# Mutating a nanobody against an Acidobacteriota cupin

The target was a cupin type-2 domain-containing protein from an Acidobacteriota bacterium, possibly a single domain of it.

Target sequence: MTPQEIRASALDSNQIGSSGLPGVHTKVVFGDPSRPNFYTILLFVSPHTTIQAHSHRDDRIATVVSGEWHFGYGDHFDAKSLKTLPPGSVYSEPGGIGHNHFARTDAEAVIVEISGYGPTDTHYFDARNDPKSRESK

The site lay on a β-sheet face bearing Val29, Phe30, Phe38, Thr63, Val65 and Glu113, together with the nearby N-terminal segment. The binder was a 119-residue nanobody, numbered sequentially along its chain rather than by an antibody scheme.

Starting sequence: QVQLQESGGGLVQAGGSLRLSCAASGSNFRLIPAGWYRQAPGKLRELVAAISLHGVPFYADSVKGRFTISRDNAKNTVYLQMNSLKAEDTAVYYCNAVILRGDDVSRYWGQGTQVTVSS

The predicted pose of the binder on its target:
Amino acid sequence: MTPQEIRASALDSNQIGSSGLPGVHTKVVFGDPSRPNFYTILLFVSPHTTIQAHSHRDDRIATVVSGEWHFGYGDHFDAKSLKTLPPGSVYSEPGGIGHNHFARTDAEAVIVEISGYGPTDTHYFDARNDPKSRESK
Amino acid sequence: QVQLQESGGGLVQAGGSLRLSCAASGSNFRLIPAGWYRQAPGKLRELVAAISLHGVPFYADSVKGRFTISRDNAKNTVYLQMNSLKAEDTAVYYCNAVILRGDDVSRYWGQGTQVTVSS
């Protein structure tokens, strides 16, 4: 590889701490979200994606990089409580079971930068909304 | 194309200070998270500090309290203020950033800048 090829590379794909939905992809920017240290991931969300209420083990801080992110706190998805967050918006995801949040994209794809101190995970408030529910007991 | 250029390295006595800069240049890009890694001879490259798009900093335990990361988004530049330098801080320091161009997101590395701390 040339020095320039070494200087530009694709980000590592990741599913730890993501919603697990087909329209949601994450990539690791800094650190390792599976380990007890700080990490940064980018969340890529396709248009017309609904993410049901879920929580993460760790406290996370998020920044909307592009697109309009529709975000809310609560145990159940509620379209009326969604707040539209344009690029540049900053919000927190308090950690722990019981600190649930949900989101939606409309016509635009959205990129969100998320940082926390690992290990992180994803826990759906209603287990029936977990994309992995049929893969584990 | 986007290029990252580090500056500010050099030789300094223990207890001294240096300020590293990393300037991103190119067209039609946004600098998203950015950070500094370092690598001493015979050691693995380690993350030193990182900063989010909106200025939230993160530090490795070995530098916490001595190093400060900051960014100037108008200049597409990230800074690492290194105070109370120790011999163990001797390394090549690499700027690393994630760059958004349209829908493409890529990681970029600078060429590195040497920091040498003498006793």

All structures and changes in binding came from computation, not measurement. Each mutant was made from, and compared with, the best design so far, the incumbent.

## 1. L100G

Upon L100G, the complex was predicted to form far less readily. Leu100 in CDR3 had only grazed target Val65, Ser66 and Ile111, and the mutant had no reliable pose. Such light contacts hardly explain the loss; glycine may have loosened the loop.

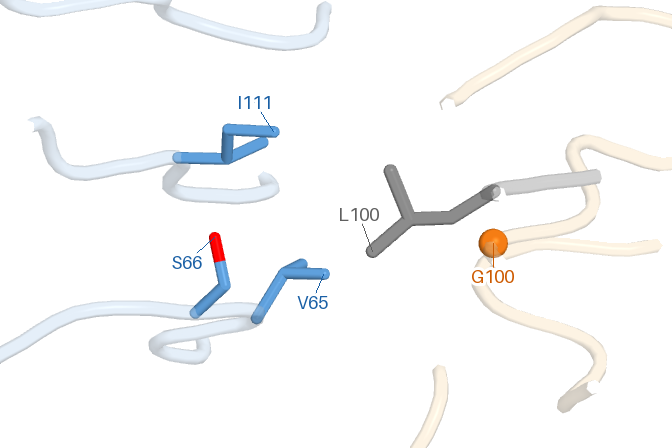
L100G beside target Val65, Ser66 and Ile111, with the old side chain gray, the new one orange and target residues blue. Throughout, dashed lines are the polar contacts of just the one model drawn; only those that persist from model to model count as bonds in the text.

## 2. I32M, P33Q and L53H

The prediction for I32M, P33Q and L53H together was sharply weaker binding. In CDR1, Ile32 had rested on target Val65, and Pro33 on target Val29, Phe30, Thr40 and Glu113. Leu53 in CDR2 had covered target Thr63, its backbone hydrogen-bonding to Glu113. No credible pose remained. Added polarity may have spoiled the packing, but no single mutation could be blamed.

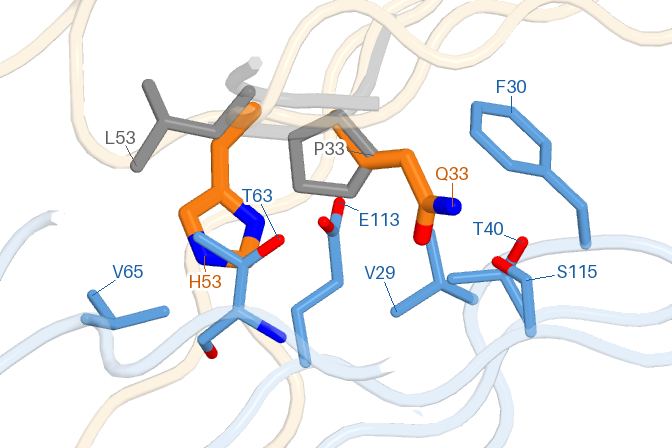
P33Q and L53H, laid onto the earlier pose, near target Val29, Phe30, Thr63 and Glu113.

## 3. F58D

The binder carrying F58D fell far short of the incumbent in predicted binding. Phe58 in CDR2 had lain against target Phe38, Ser115 and Tyr117, and the mutant could not be placed with confidence. A short, charged side chain probably made a poor cover for this aromatic patch.

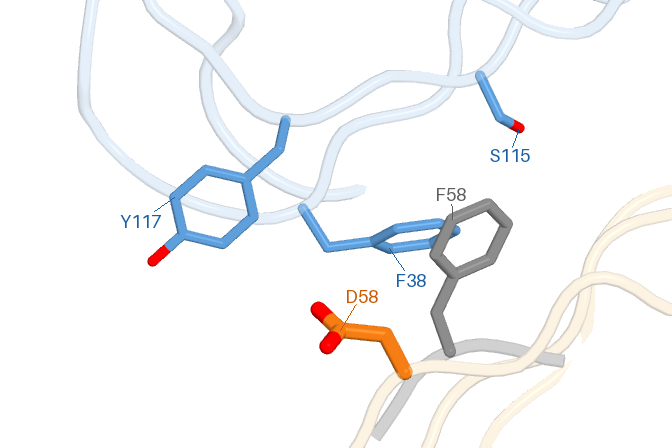
F58D with target Phe38, Ser115 and Tyr117.

## 4. G35Y

In modelled binding, the G35Y mutant was severely impaired. Gly35, at the end of CDR1, had just brushed target Phe30, and tyrosine left no dependable pose. The absence of a side chain may have been what gave the target's ring room.

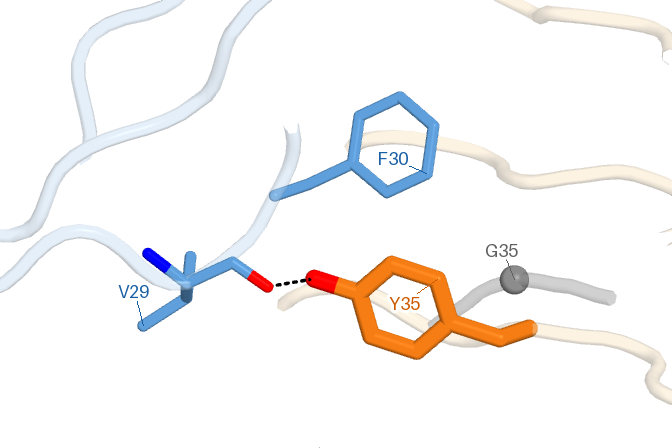
G35Y next to target Val29 and Phe30.

## 5. P33Y

With P33Y, the computed complex formed much less readily. Binder Pro33 had nestled among target Val29, Phe30, Thr40 and Glu113, whereas the mutant found no convincing pose. Tyrosine was probably too large for that space.

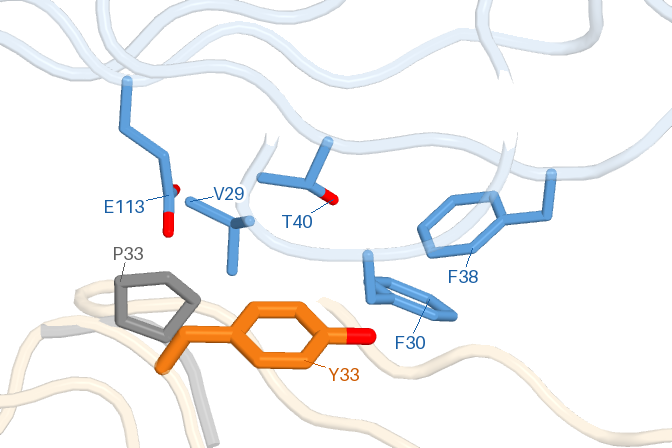
P33Y among target Val29, Phe30, Thr40 and Glu113.

## 6. I32E

For I32E, predicted binding dropped steeply. Binder Ile32 had packed against target Val65, and the mutant's placement was uncertain. Glutamate would put a charge on a nonpolar surface close to target Glu113, likely a poor exchange.

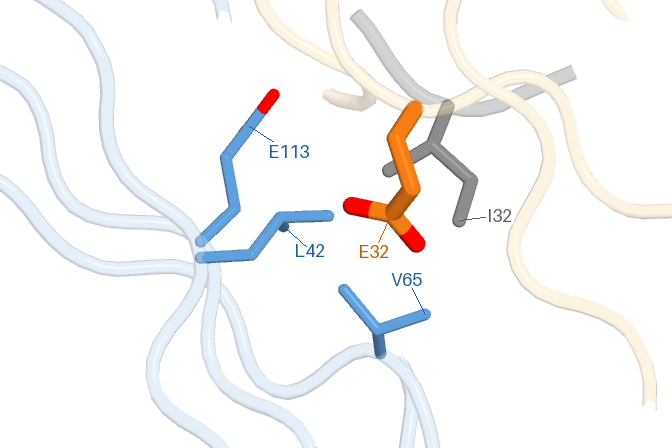
I32E, laid onto the earlier pose, near target Leu42, Val65 and Glu113.

## 7. G35L, V105S and Y108D

Carrying G35L, V105S and Y108D, the binder was predicted to underperform the incumbent by a wide margin. Binder Gly35 had skimmed target Phe30, while in CDR3 Val105 had met target Phe44 and Tyr108 target Ala8. No trustworthy pose emerged. Crowding at 35 and lost nonpolar contact in CDR3 were both plausible, but inseparable here.

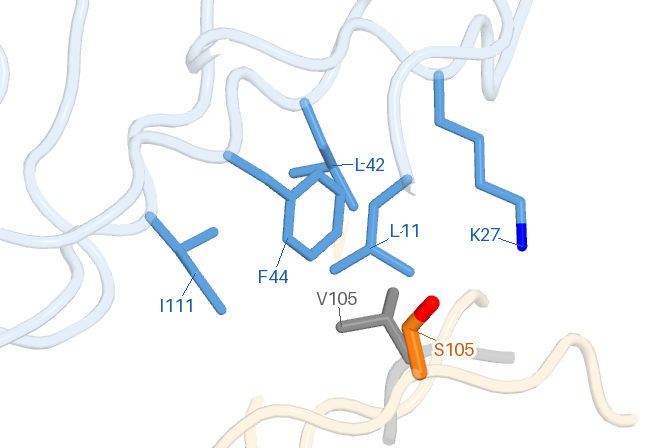
V105S near target Leu11, Lys27, Leu42, Phe44 and Ile111.

## 8. V56M

Modelled binding improved in the V56M mutant. Val56 in CDR2 had scarcely reached target Ile61, but methionine packed against it, presumably thanks to its longer, flexible side chain. Binder His54 also traded packing on target Thr63 and Gly88 for a hydrogen bond to Thr63. This mutant became the incumbent.

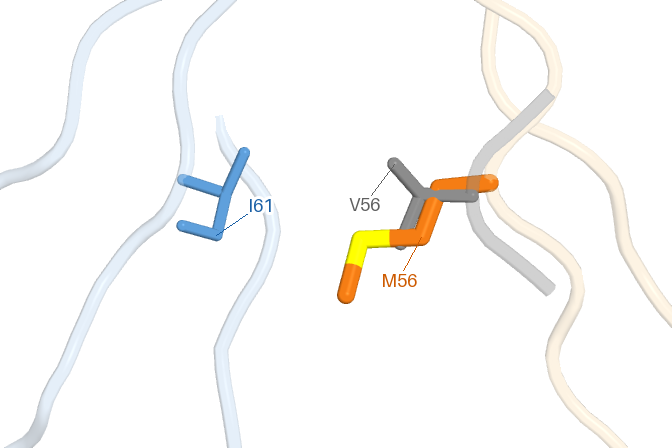
V56M beside target Ile61.

## 9. Y108K

Upon Y108K, the complex was expected to form less readily. Binder Tyr108 had leaned on target Ala8, whereas lysine held no steady contact, and binder Arg30 lost its packing on target Val65. The flat ring probably suited the N-terminal segment better than a mobile, charged chain.

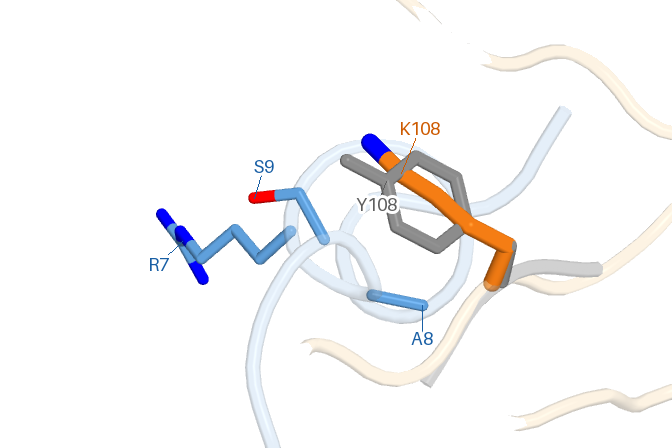
Y108K near target Arg7, Ala8 and Ser9.

## 10. F58M

The call for F58M was essentially no change in predicted binding. Methionine packed on target Phe38 as phenylalanine had. Taken with F58D, this suggested that binder position 58 needed nonpolar bulk, though not necessarily a ring. The incumbent stayed, with Phe58.

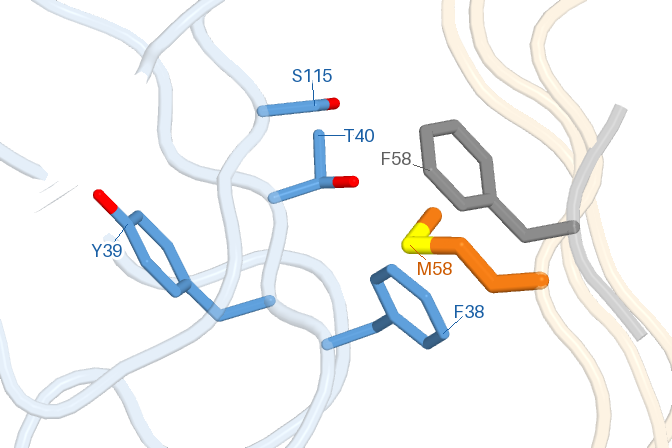
F58M with target Phe38, Tyr39, Thr40 and Ser115.

## 11. L53W, H54Y and F58Y

The binder bearing L53W, H54Y and F58Y trailed the incumbent in computed binding. In CDR2, Trp53 kept leucine's contacts and also reached target Val65 and Gly88. Tyr54 still touched target Val90 but packed on Thr63 instead of hydrogen-bonding to it, and Tyr58 stayed on target Phe38. Meanwhile binder Arg30 lost its packing on target Val65, and Pro33 on target Thr40. The added bulk may collectively have nudged CDR1 away, and the mutant was dropped.

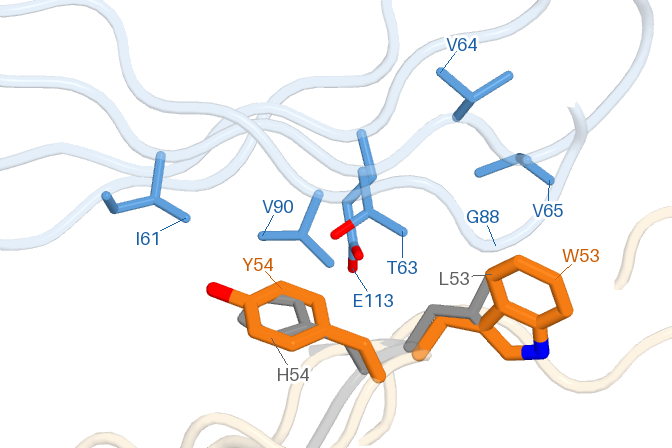
L53W and H54Y near target Thr63, Val65, Gly88, Val90 and Glu113.

## 12. P33V, F58M and S106Y

Predicted binding was improved in the mutant combining P33V, F58M and S106Y. Binder Val33 kept proline's contacts with target Phe30 and Thr40, but not Val29 or Glu113. Met58 remained on target Phe38. In CDR3, Tyr106 lay against target Arg7, where serine had only brushed Ser9.

The pose shifted. Binder Leu53 gained packing on target Glu113, and Met56 on target Phe38 and Gly116. Binder Tyr37 left target Phe30, Val98 left target Leu11, and His54 lost its hydrogen bond to target Thr63. F58M alone had been neutral, which pointed toward the other mutations without separating them. All three were carried forward.

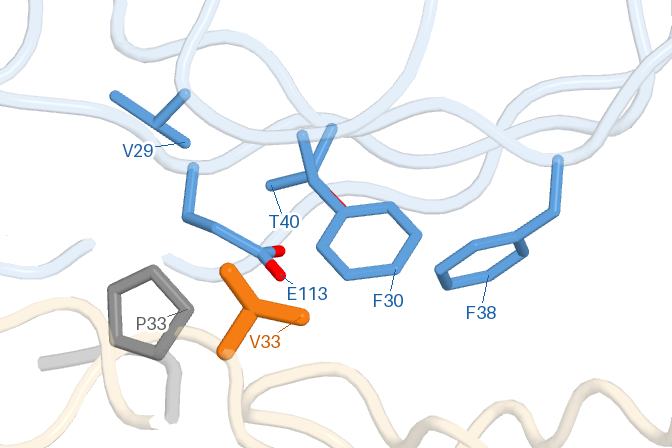
P33V among target Val29, Phe30, Phe38, Thr40 and Glu113.

## 13. S52A

With S52A, the modelled complex formed less readily. Ser52 in CDR2 had packed on target Phe38, while alanine only grazed it and target Thr40, Glu113 and Ser115. Binder Ala50 also lost target Phe38, and Met56 lost target Gly116 and Tyr117. The hydroxyl may have helped to seat the loop.

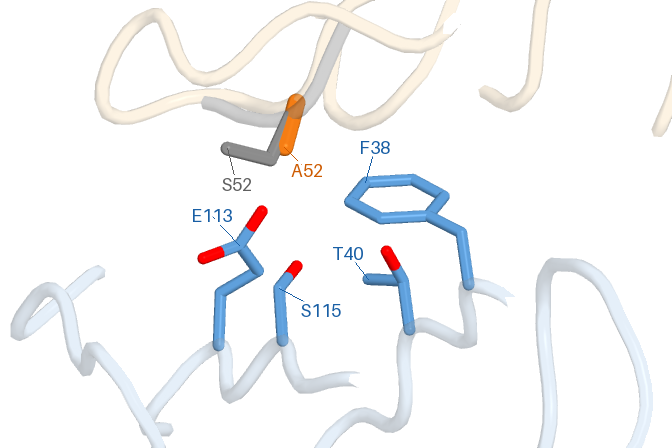
S52A near target Phe38, Thr40, Glu113 and Ser115.

## 14. R107D

For R107D, predicted binding went down. Arg107 in CDR3 had packed on target Ile6, paired with its backbone and hydrogen-bonded to the backbone of target Val29. Aspartate gave these up for a salt bridge with target Arg7, while binder Asp104 lost its own bridge to that residue. Swapping one ion pair for another apparently could not replace arginine's anchoring.

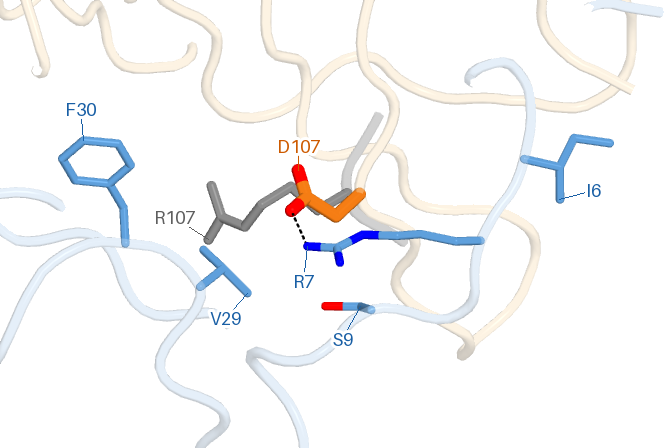
R107D near target Ile6, Arg7 and Val29.

## 15. V98A

The V98A binder was predicted to underperform the incumbent. At this CDR3 position, alanine still touched target Val29, as valine had. Binder Val33 gained contact with that same residue, and Asp104 lost its salt bridge to target Arg7. These changes gave no clear explanation, though alanine may have filled the space less well.

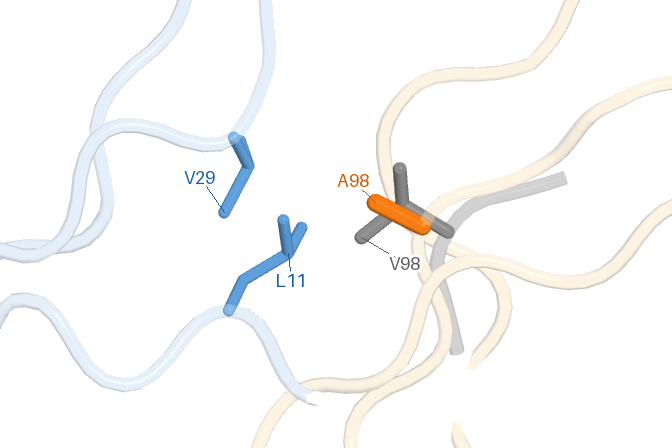
V98A beside target Leu11 and Val29.

## 16. Y106S

In computed binding, the Y106S mutant was about unchanged. Binder Tyr106 had rested on target Arg7, and serine made no lasting contact, so that packing seemed dispensable. By elimination, P33V became the likeliest source of the gain in mutant 12, although it was never tested alone. The incumbent kept Tyr106.

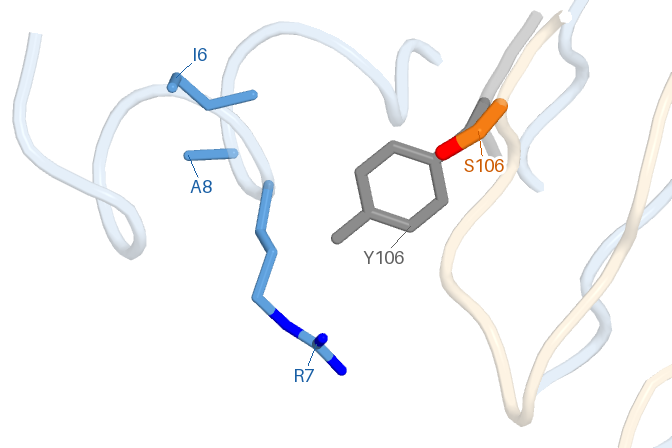
Y106S near target Ile6, Arg7 and Ala8.

## 17. H54S

Upon H54S, the complex was predicted to form more readily. His54 in CDR2 had touched target Ile61 and Val90, and serine retained only Val90. Binder Ala50 lost target Phe38, and Asp104 its salt bridge to target Arg7. These losses did not explain the gain, though a smaller residue may have let the loop settle more easily. The mutation was kept.

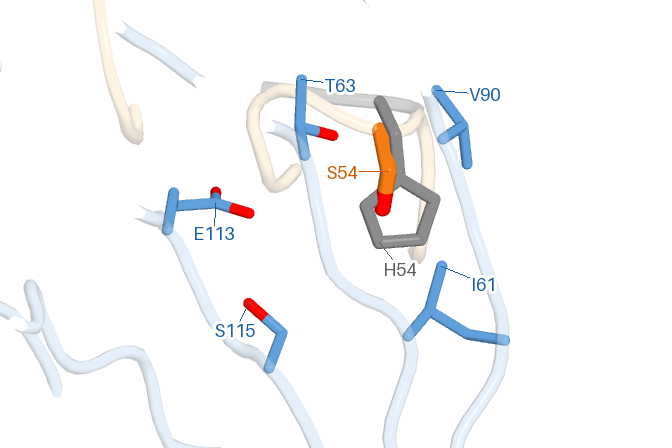
H54S near target Ile61, Thr63 and Val90.

## The best design

Mutant 17 was the best overall, carrying P33V, H54S, V56M, F58M and S106Y. Its predicted binding was far better than that of the start, and its interface was modelled with confidence.

Final sequence: QVQLQESGGGLVQAGGSLRLSCAASGSNFRLIVAGWYRQAPGKLRELVAAISLSGMPMYADSVKGRFTISRDNAKNTVYLQMNSLKAEDTAVYYCNAVILRGDDVYRYWGQGTQVTVSS

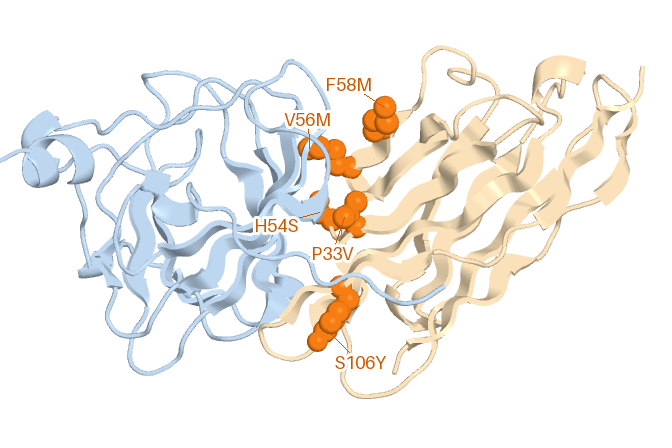
The final complex, with the target pale blue, the binder pale orange and side chains that differ from the start as orange spheres.

## What the predictions favored

The predictions favored close-fitting, mostly nonpolar cover for the sheet. In CDR1, that meant a hydrophobe such as Ile32 against target Leu42 and Val65, a compact residue such as Val33 on target Phe30 and Thr40, and glycine at 35.

In CDR2, they favored serine at 52 and 54, with Leu53 on target Thr63 and its backbone bonded to target Glu113. The long Met56 reached across target Phe38, Ile61 and Ser115 to Tyr117. Either phenylalanine or methionine served at 58, against target Phe38.

In CDR3, they favored Val98 on target Val29, Leu100 by target Ile111, Arg107 bonded to the target's backbone, and tyrosine over lysine at 108. In the final model, binder Val105 and Arg107 paired with the backbone of target Ile6 and Gln4. That segment's contacts had shifted during the run, so their exact register was less certain. Position 106 accepted serine or tyrosine.

The changes to avoid were acidic residues at binder positions 32, 58 and 107, large rings at 33 and 35, trimming of 52, 98 or 100, and possibly added bulk across 53 and 54. Extra contacts alone did not ensure better predicted binding.